Engineer: The target is the IIB component of a galactitol-specific phosphotransferase enzyme: MVSKKVLVCCGTGIATSVQVANKLQRLLKDRGINATMKECKAVEVPAQTAAFKPDAIVSTTVVKSPAEGIKVYRGVAFLTGVGADKLADEIAADLKG

The starting design is this minibinder: SRIERRVERKLDEIDAADSIEDALELFLRIYFLIDEALFDSGESLRRDIKRAFRRLLDKLKDYKERYGNKKFRRMYRFFKQMEKELF

Here is the predicted structure of the unmutated complex.
């Protein structure tokens, strides 16, 4: 089991981030990853990246990657259910390196 | 406007989808197109982009009512929430 940190963000609200984080955490656990999740608003991503130092960022809206080497994934799949397993496979593979 | 015409063409492509899953993926790709356009253009095209987003919602509403599939209903609720968050 591998431990990783994931920052989850949405537009102006945080409730959607919590839903994404909960779904993604379960999917990553199924794939051998213990993810510590933190939620924020999209505008908070630079500050939260500096403080939390996530291994990956998952966003429901467009967000620039705040740092070299941190990949941003479009996490809408974890709300809609469309393509959630495929995206979780991708994130897990990238996190395992 | 250009964004509205582009979105309309892509929405029409959904009618040719071979499966419900393909249609759902196309709806999602149009959402990404609109979200990226809003990010790239800021305020200058906001009203045009909002109108394009409403067209996306209208099309998805038709599909959700026509087909009765839970995934269309779930996507529609998400897109309605994102309308509030983006605009």
């Amino acid at each position: 089991m591998v431990s990783k940190k994931v920052l989850v963000c949405c537009g102006t609200g945080i409730a959607t981030s919590v839903q994404v984080a909960n779904k993604l955490q379960r999917l990553l656990k199924d794939r051998g990853i213990n993810a510590t999740m933190k939620e924020c608003k999209a505008v908070e991503v630079p500050a939260q990246t500096a403080a939390f130092k996530p291994d990956a960022i998952v966003s429901t809206t467009v967000v620039k990657s705040p740092a070299e080497g941190i990949k941003v994934y479009r996490g809408v799949a974890f709300l809609t259910g469309v393509g959630a397993d495929k995206l979780a496979d991708e994130i897990a593979a990238d996190l395992k390196g | 406007s250009r964004i509205e015409r582009r979105v309309e063409r892509k929405l029409d492509e959904i009618d040719a989808a071979d499966s419900i899953e393909d249609a759902l993926e196309l709806f999602l790709r149009i959402y990404f197109l609109i979200d990226e356009a809003l990010f790239d253009s800021g305020e200058s095209l906001r009203r045009d982009i909002k109108r394009a987003f409403r067209r996306l919602l209208d099309k998805l509403k038709d599909y959700k009512e026509r087909y009765g599939n839970k995934k269309f209903r779930r996507m529609y609720r998400f897109f309605k929430q994102m309308e509030k968050e983006l605009f």

How does it sit?

Analyst: Its second and fourth helices face the target. Binder Leu24, Leu28, Phe32, Met75 and Phe78 cover a largely hydrophobic patch formed by target Val76, Leu79, Thr80 and Val82. Binder Asp35 and Glu36 form salt bridges with target Arg74. All structures and outcomes here are computed, with no measurements behind them.

Engineer: What comes of changing the binder's arginine 29 to lysine, phenylalanine 39 to alanine and phenylalanine 78 to tyrosine?

Analyst: Predicted binding is improved, making this the running best. In helix two, position 29 has no steady contact either way, and the smaller Ala39 keeps target Val62 but loses Lys64. In helix four, Tyr78 still rests on target Leu79 and Thr80. No single change can be credited.

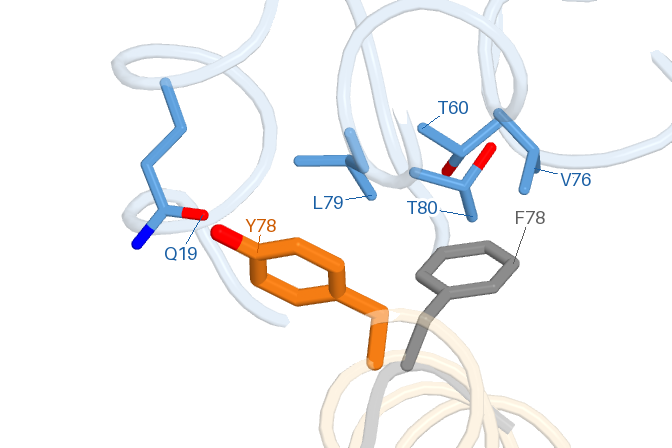
Phenylalanine 78 to tyrosine near target Leu79 and Thr80, with the old side chain gray, the new orange and target residues blue. Each close-up shows one of several predicted models, with close polar atoms joined by dashes; the text follows the consensus of the predictions, so the two can differ.

Engineer: And arginine 74 to leucine, glutamine 81 to histidine and glutamate 85 to tryptophan?

Analyst: Computed binding goes down sharply, with no reliable placement. In the running best, binder Arg74 hydrogen-bonds to target Leu79's backbone, Gln81 touches target Thr16, and Glu85 hydrogen-bonds to that threonine. Leucine's side chain cannot hydrogen-bond, and tryptophan may crowd the site.

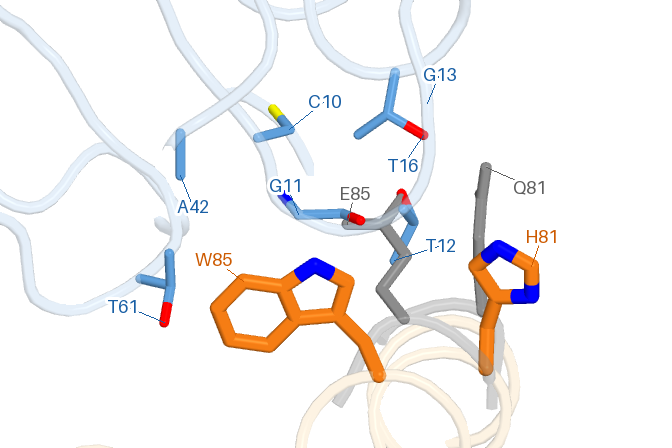
Glutamate 85 to tryptophan and glutamine 81 to histidine near target Cys10, Thr12 and Thr16.

Engineer: How about glutamate 25 to aspartate, phenylalanine 32 to glutamine and leucine 86 to alanine?

Analyst: The variant ranks far lower, and its position is uncertain. Shortening binder Glu25 may strain its salt bridge to target Lys86. The other changes remove hydrophobic surface that lay against target Arg74 and Thr61.

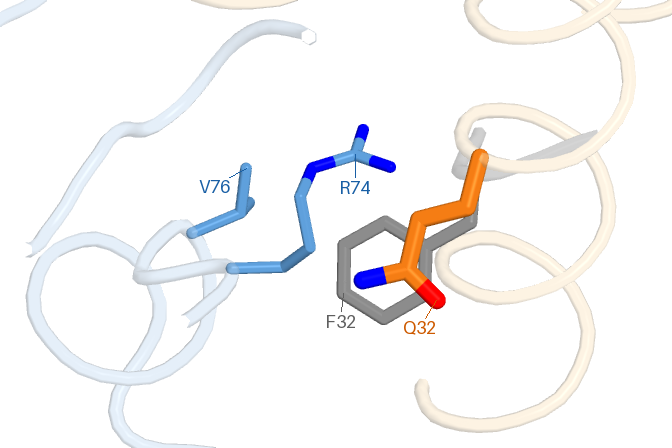
Phenylalanine 32 to glutamine beside target Arg74 and Val76.

Engineer: Phenylalanine 32 to leucine, with arginine 55 to lysine?

Analyst: That is inferior by the score, and the docking is doubtful. Binder Arg55, in helix three, has no steady contact, so losing the ring against target Arg74 is the likelier cause.

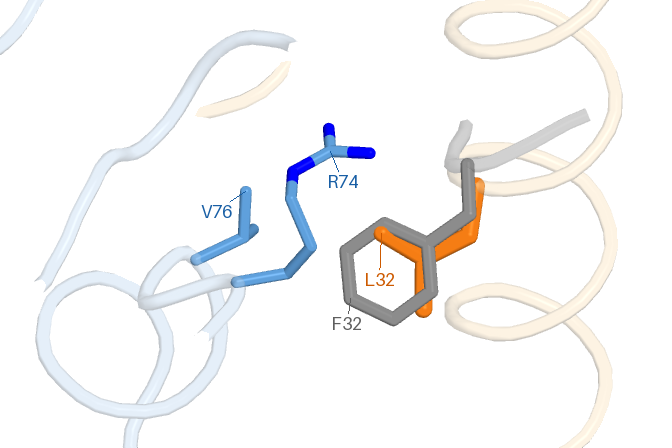
Phenylalanine 32 to leucine near target Arg74 and Val76.

Engineer: What does tyrosine 78 to glutamate do?

Analyst: Predicted binding is reduced. Glutamate still touches target Leu79 and Thr80, but a charged group probably suits that greasy surface less than an aromatic ring does.

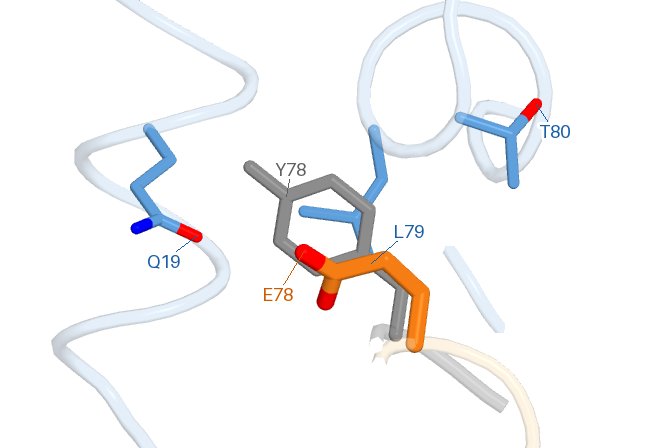
Tyrosine 78 to glutamate beside target Leu79 and Thr80.

Engineer: Take glutamate 25 to aspartate, glutamine 81 to valine and glutamate 85 to glutamine.

Analyst: Computed binding goes down steeply, leaving no dependable pose. The acid paired with target Lys86 shortens, while both binder residues contacting target Thr16 change. Their effects cannot be separated.

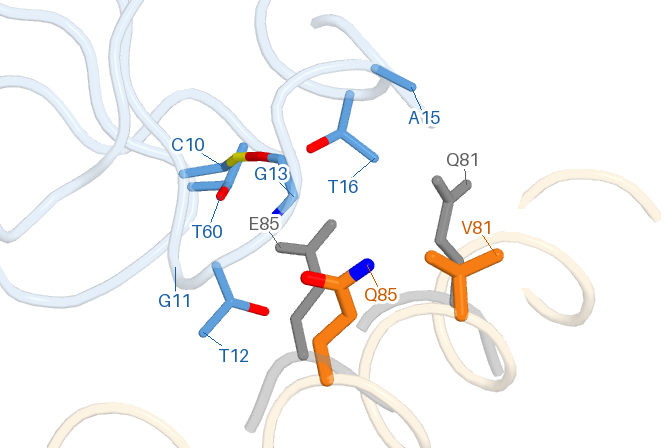
Glutamate 85 to glutamine and glutamine 81 to valine, laid onto the earlier pose near target Cys10 and Thr16.

Engineer: Suppose glutamate 25 to aspartate comes with tyrosine 78 to glutamine and glutamate 85 to leucine?

Analyst: It ranks much lower and cannot be placed with confidence. The ring on target Leu79 and the hydrogen-bonding group at target Thr16 both go. Binder Asp25 keeps appearing in large drops, though never alone.

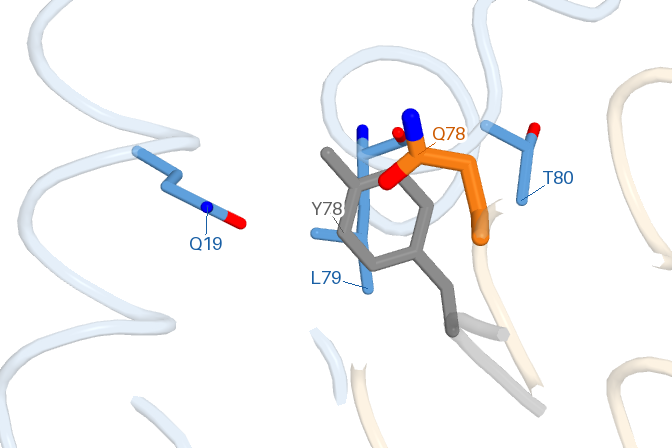
Tyrosine 78 to glutamine near target Leu79 and Thr80.

Engineer: And phenylalanine 32 to leucine by itself?

Analyst: Predicted binding is reduced, with an unsettled pose. In this sequence, replacing the ring against target Arg74 is enough to cause a drop without the change at binder position 55.

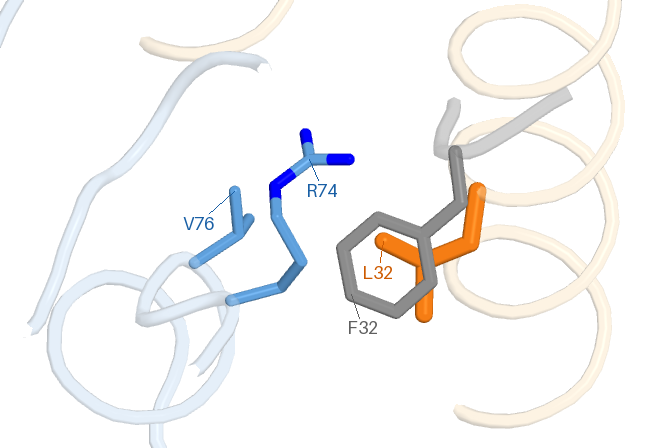
Phenylalanine 32 to leucine alone, beside target Arg74 and Val76.

Engineer: What about glutamate 25 to isoleucine, glutamine 81 to glutamate and glutamate 85 to arginine?

Analyst: The variant is far inferior by the score, and its arrangement is unclear. Isoleucine cannot form the salt bridge to target Lys86, and the charges near target Thr16 are reshuffled. Either could matter.

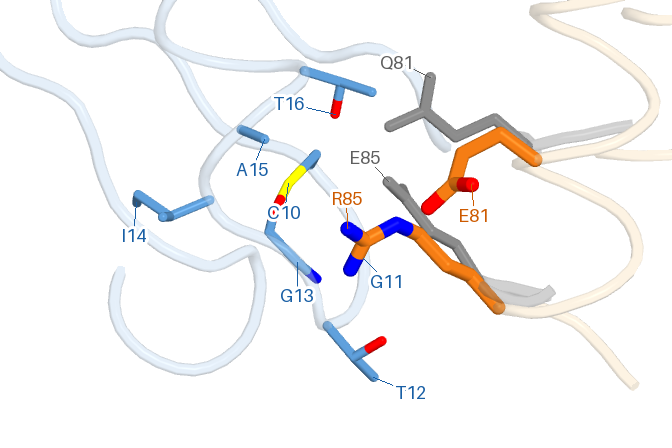
Glutamate 85 to arginine and glutamine 81 to glutamate, laid onto the earlier pose near target Thr12 and Thr16.

Engineer: Alanine 39 to methionine, arginine 74 to tyrosine and glutamine 81 to histidine?

Analyst: Computed binding goes down a long way, without a trustworthy pose. Methionine adds bulk at target Val62, though phenylalanine fitted there originally. That casts more suspicion on replacing the polar contacts at target Leu79 and Thr16 with stiffer rings.

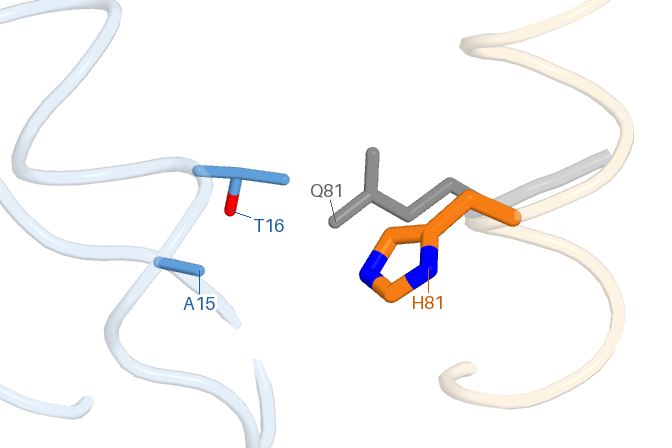
Glutamine 81 to histidine, laid onto the earlier pose near target Ala15 and Thr16.

Engineer: How do leucine 28 to isoleucine, tyrosine 31 to asparagine and leucine 86 to serine fare?

Analyst: They rank lower, and the placement is uncertain. Binder Leu28 nestles among target Val76, Ala77 and Val82, where different branching may fit poorly. Binder Tyr31 reaches target Thr60's backbone and Val76, and Leu86 covers target Thr61. Their smaller, polar replacements may leave gaps.

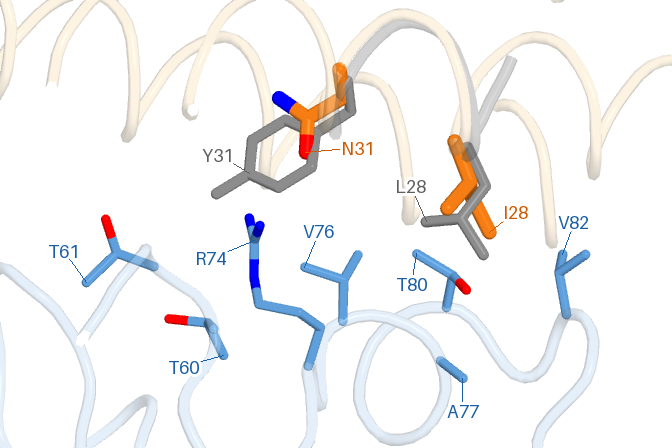
Leucine 28 to isoleucine and tyrosine 31 to asparagine near target Thr60, Val76 and Val82.

Engineer: And leucine 24 to alanine with glutamate 85 to arginine?

Analyst: Predicted binding is improved, and both enter the running best. Ala24 still touches target Val82, while Arg85 lies against target Thr12 instead of Cys10 and Thr16. The interface seems to shift: binder Glu25, Phe32 and Lys71 gain contacts with target Val82, Val76 and Gly81 respectively, while binder Tyr31 and Asp35 lose hydrogen bonds to the target backbone. Arginine at 85 is thus compatible with a gain, despite the earlier drop.

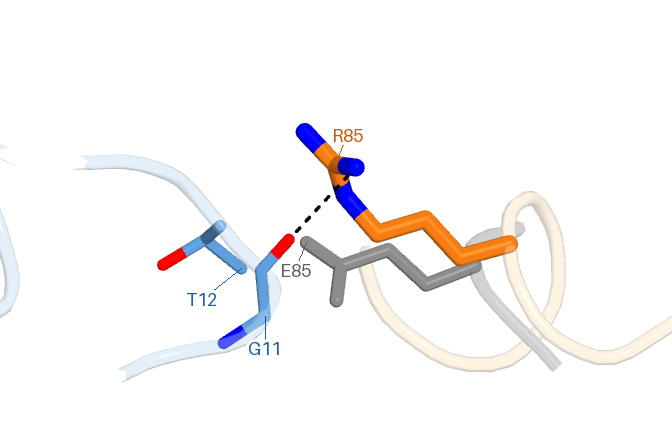
Glutamate 85 to arginine near target Gly11 and Thr12, with the old binder laid onto the new pose.

Engineer: What follows from alanine 24 to leucine, phenylalanine 32 to lysine and arginine 85 to leucine?

Analyst: That ranks far lower, with no convincing pose. Lysine brings a positive charge beside target Arg74, plausibly repelling it. Bulk also returns at target Val82, and the arginine against target Thr12 is gone.

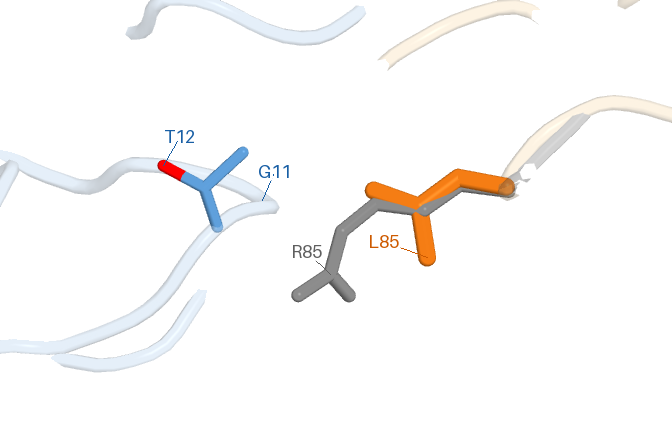
Arginine 85 to leucine, laid onto the earlier pose near target Gly11 and Thr12.

Engineer: Lysine 71 to glycine?

Analyst: Computed binding goes up, giving a new running best. The helix-four lysine leaned on target Gly81 and Val82, whereas glycine only grazes Thr80 and Val82. Binder Leu28 gains contact with target Ala77, so removing the side chain may let the helices settle better.

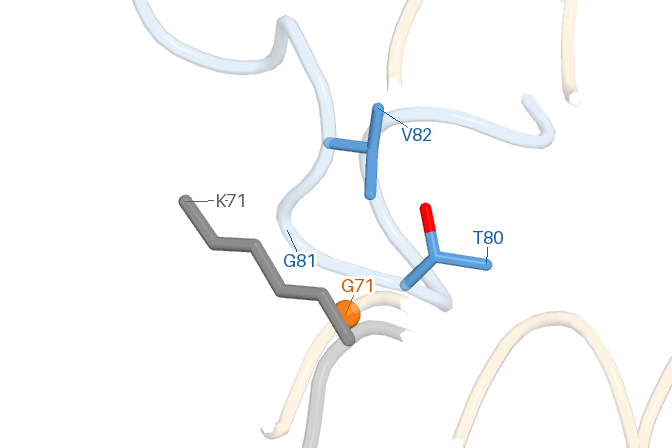
Lysine 71 to glycine beside target Thr80, Gly81 and Val82.

Engineer: What does phenylalanine 32 to leucine do in this sequence?

Analyst: It is superior by the score and is carried forward. Leucine keeps target Arg74 and loses Val76, which hardly explains a gain. The same change ranked lower before binder positions 24, 71 and 85 changed, so its effect appears to depend on that background.

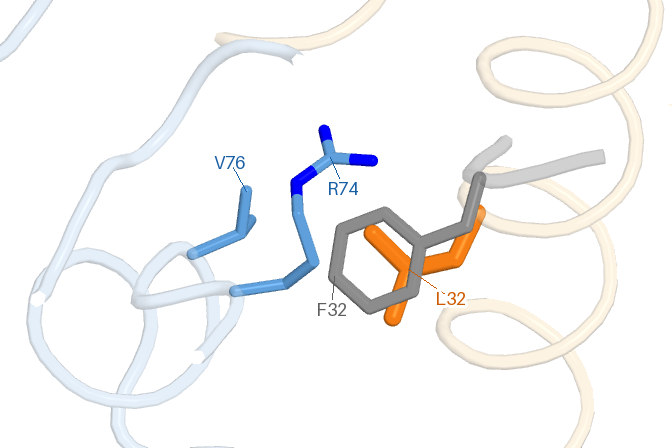
Phenylalanine 32 to leucine in the updated binder, near target Arg74 and Val76.

Engineer: And lysine 64 to isoleucine in the binder?

Analyst: Predicted binding is reduced. Neither residue at this helix-three position steadily touches the target, so the contacts offer no explanation.

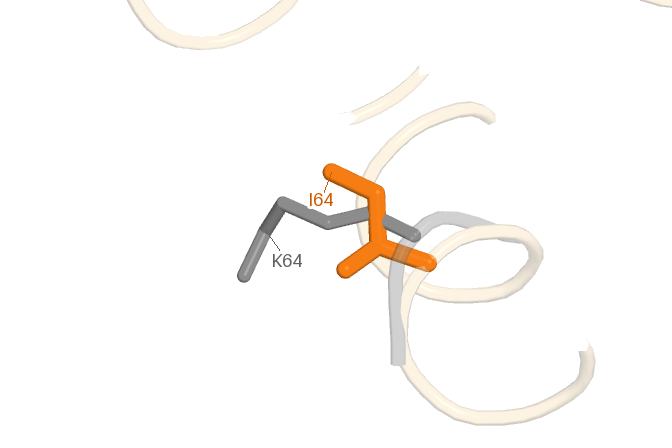
Lysine 64 to isoleucine, with no target residue close enough to draw.

Engineer: Aspartate 12 to arginine, isoleucine 14 to valine and methionine 75 to leucine?

Analyst: Predicted binding is essentially unchanged, and the running best stands. The first two lie in helix one, without steady target contacts. Leu75 covers target Thr80 and Val82 as methionine did, consistent with their similar size and greasiness.

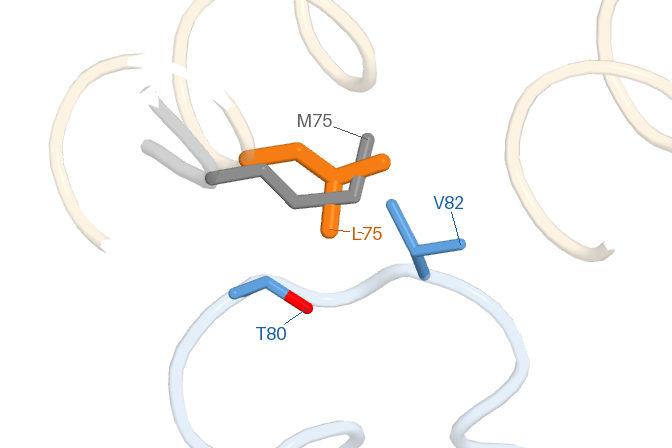
Methionine 75 to leucine beside target Thr80 and Val82.

Engineer: What about serine 44 to tyrosine?

Analyst: It ranks about the same and is not kept. Neither side chain reaches the target consistently from helix three.

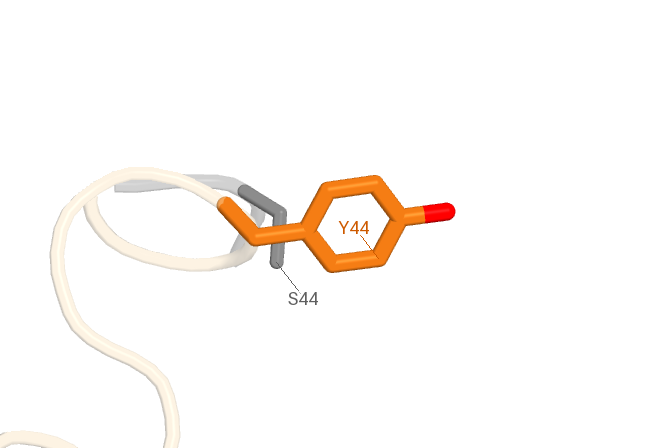
Serine 44 to tyrosine, with no target residue near enough to show.

Engineer: Which design is best overall?

Analyst: The one carrying Ala24, Lys29, Leu32, Ala39, Gly71, Tyr78 and Arg85. It ranks far higher than the start, with a confidently modelled interface: SRIERRVERKLDEIDAADSIEDAAELFLKIYLLIDEALADSGESLRRDIKRAFRRLLDKLKDYKERYGNKGFRRMYRYFKQMEKRLF

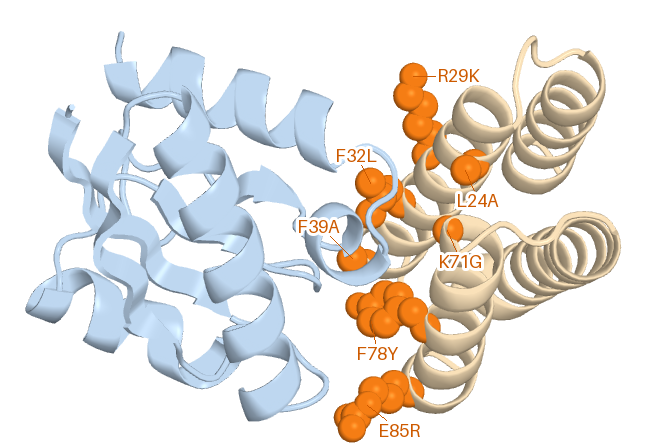
The final complex, with the target pale blue, the binder pale orange and side chains differing from the start as orange spheres.

Engineer: So what does this target want from a binder?

Analyst: The predictions favor hydrophobic cover over target Val76, Ala77, Leu79, Thr80 and Val82, supplied by binder Leu28, methionine or leucine at 75, and an aromatic ring at 78. Around that patch, they favor binder Glu25 opposite target Lys86, and Asp35 and Glu36 opposite target Arg74, with a hydrophobic residue at 32 whose best size depends on the background. Long polar binder residues complete the rim: Arg74 at target Thr80, and Gln81 and Arg85 at target Thr12. Small side chains suffice at binder 24 and 39, and glycine is preferred to lysine at 71.

Avoid glutamate at binder 78 and isoleucine at 64. Polar residues at 32 and replacements at 25, 74 or 81 also look risky, though that evidence comes only from combined changes.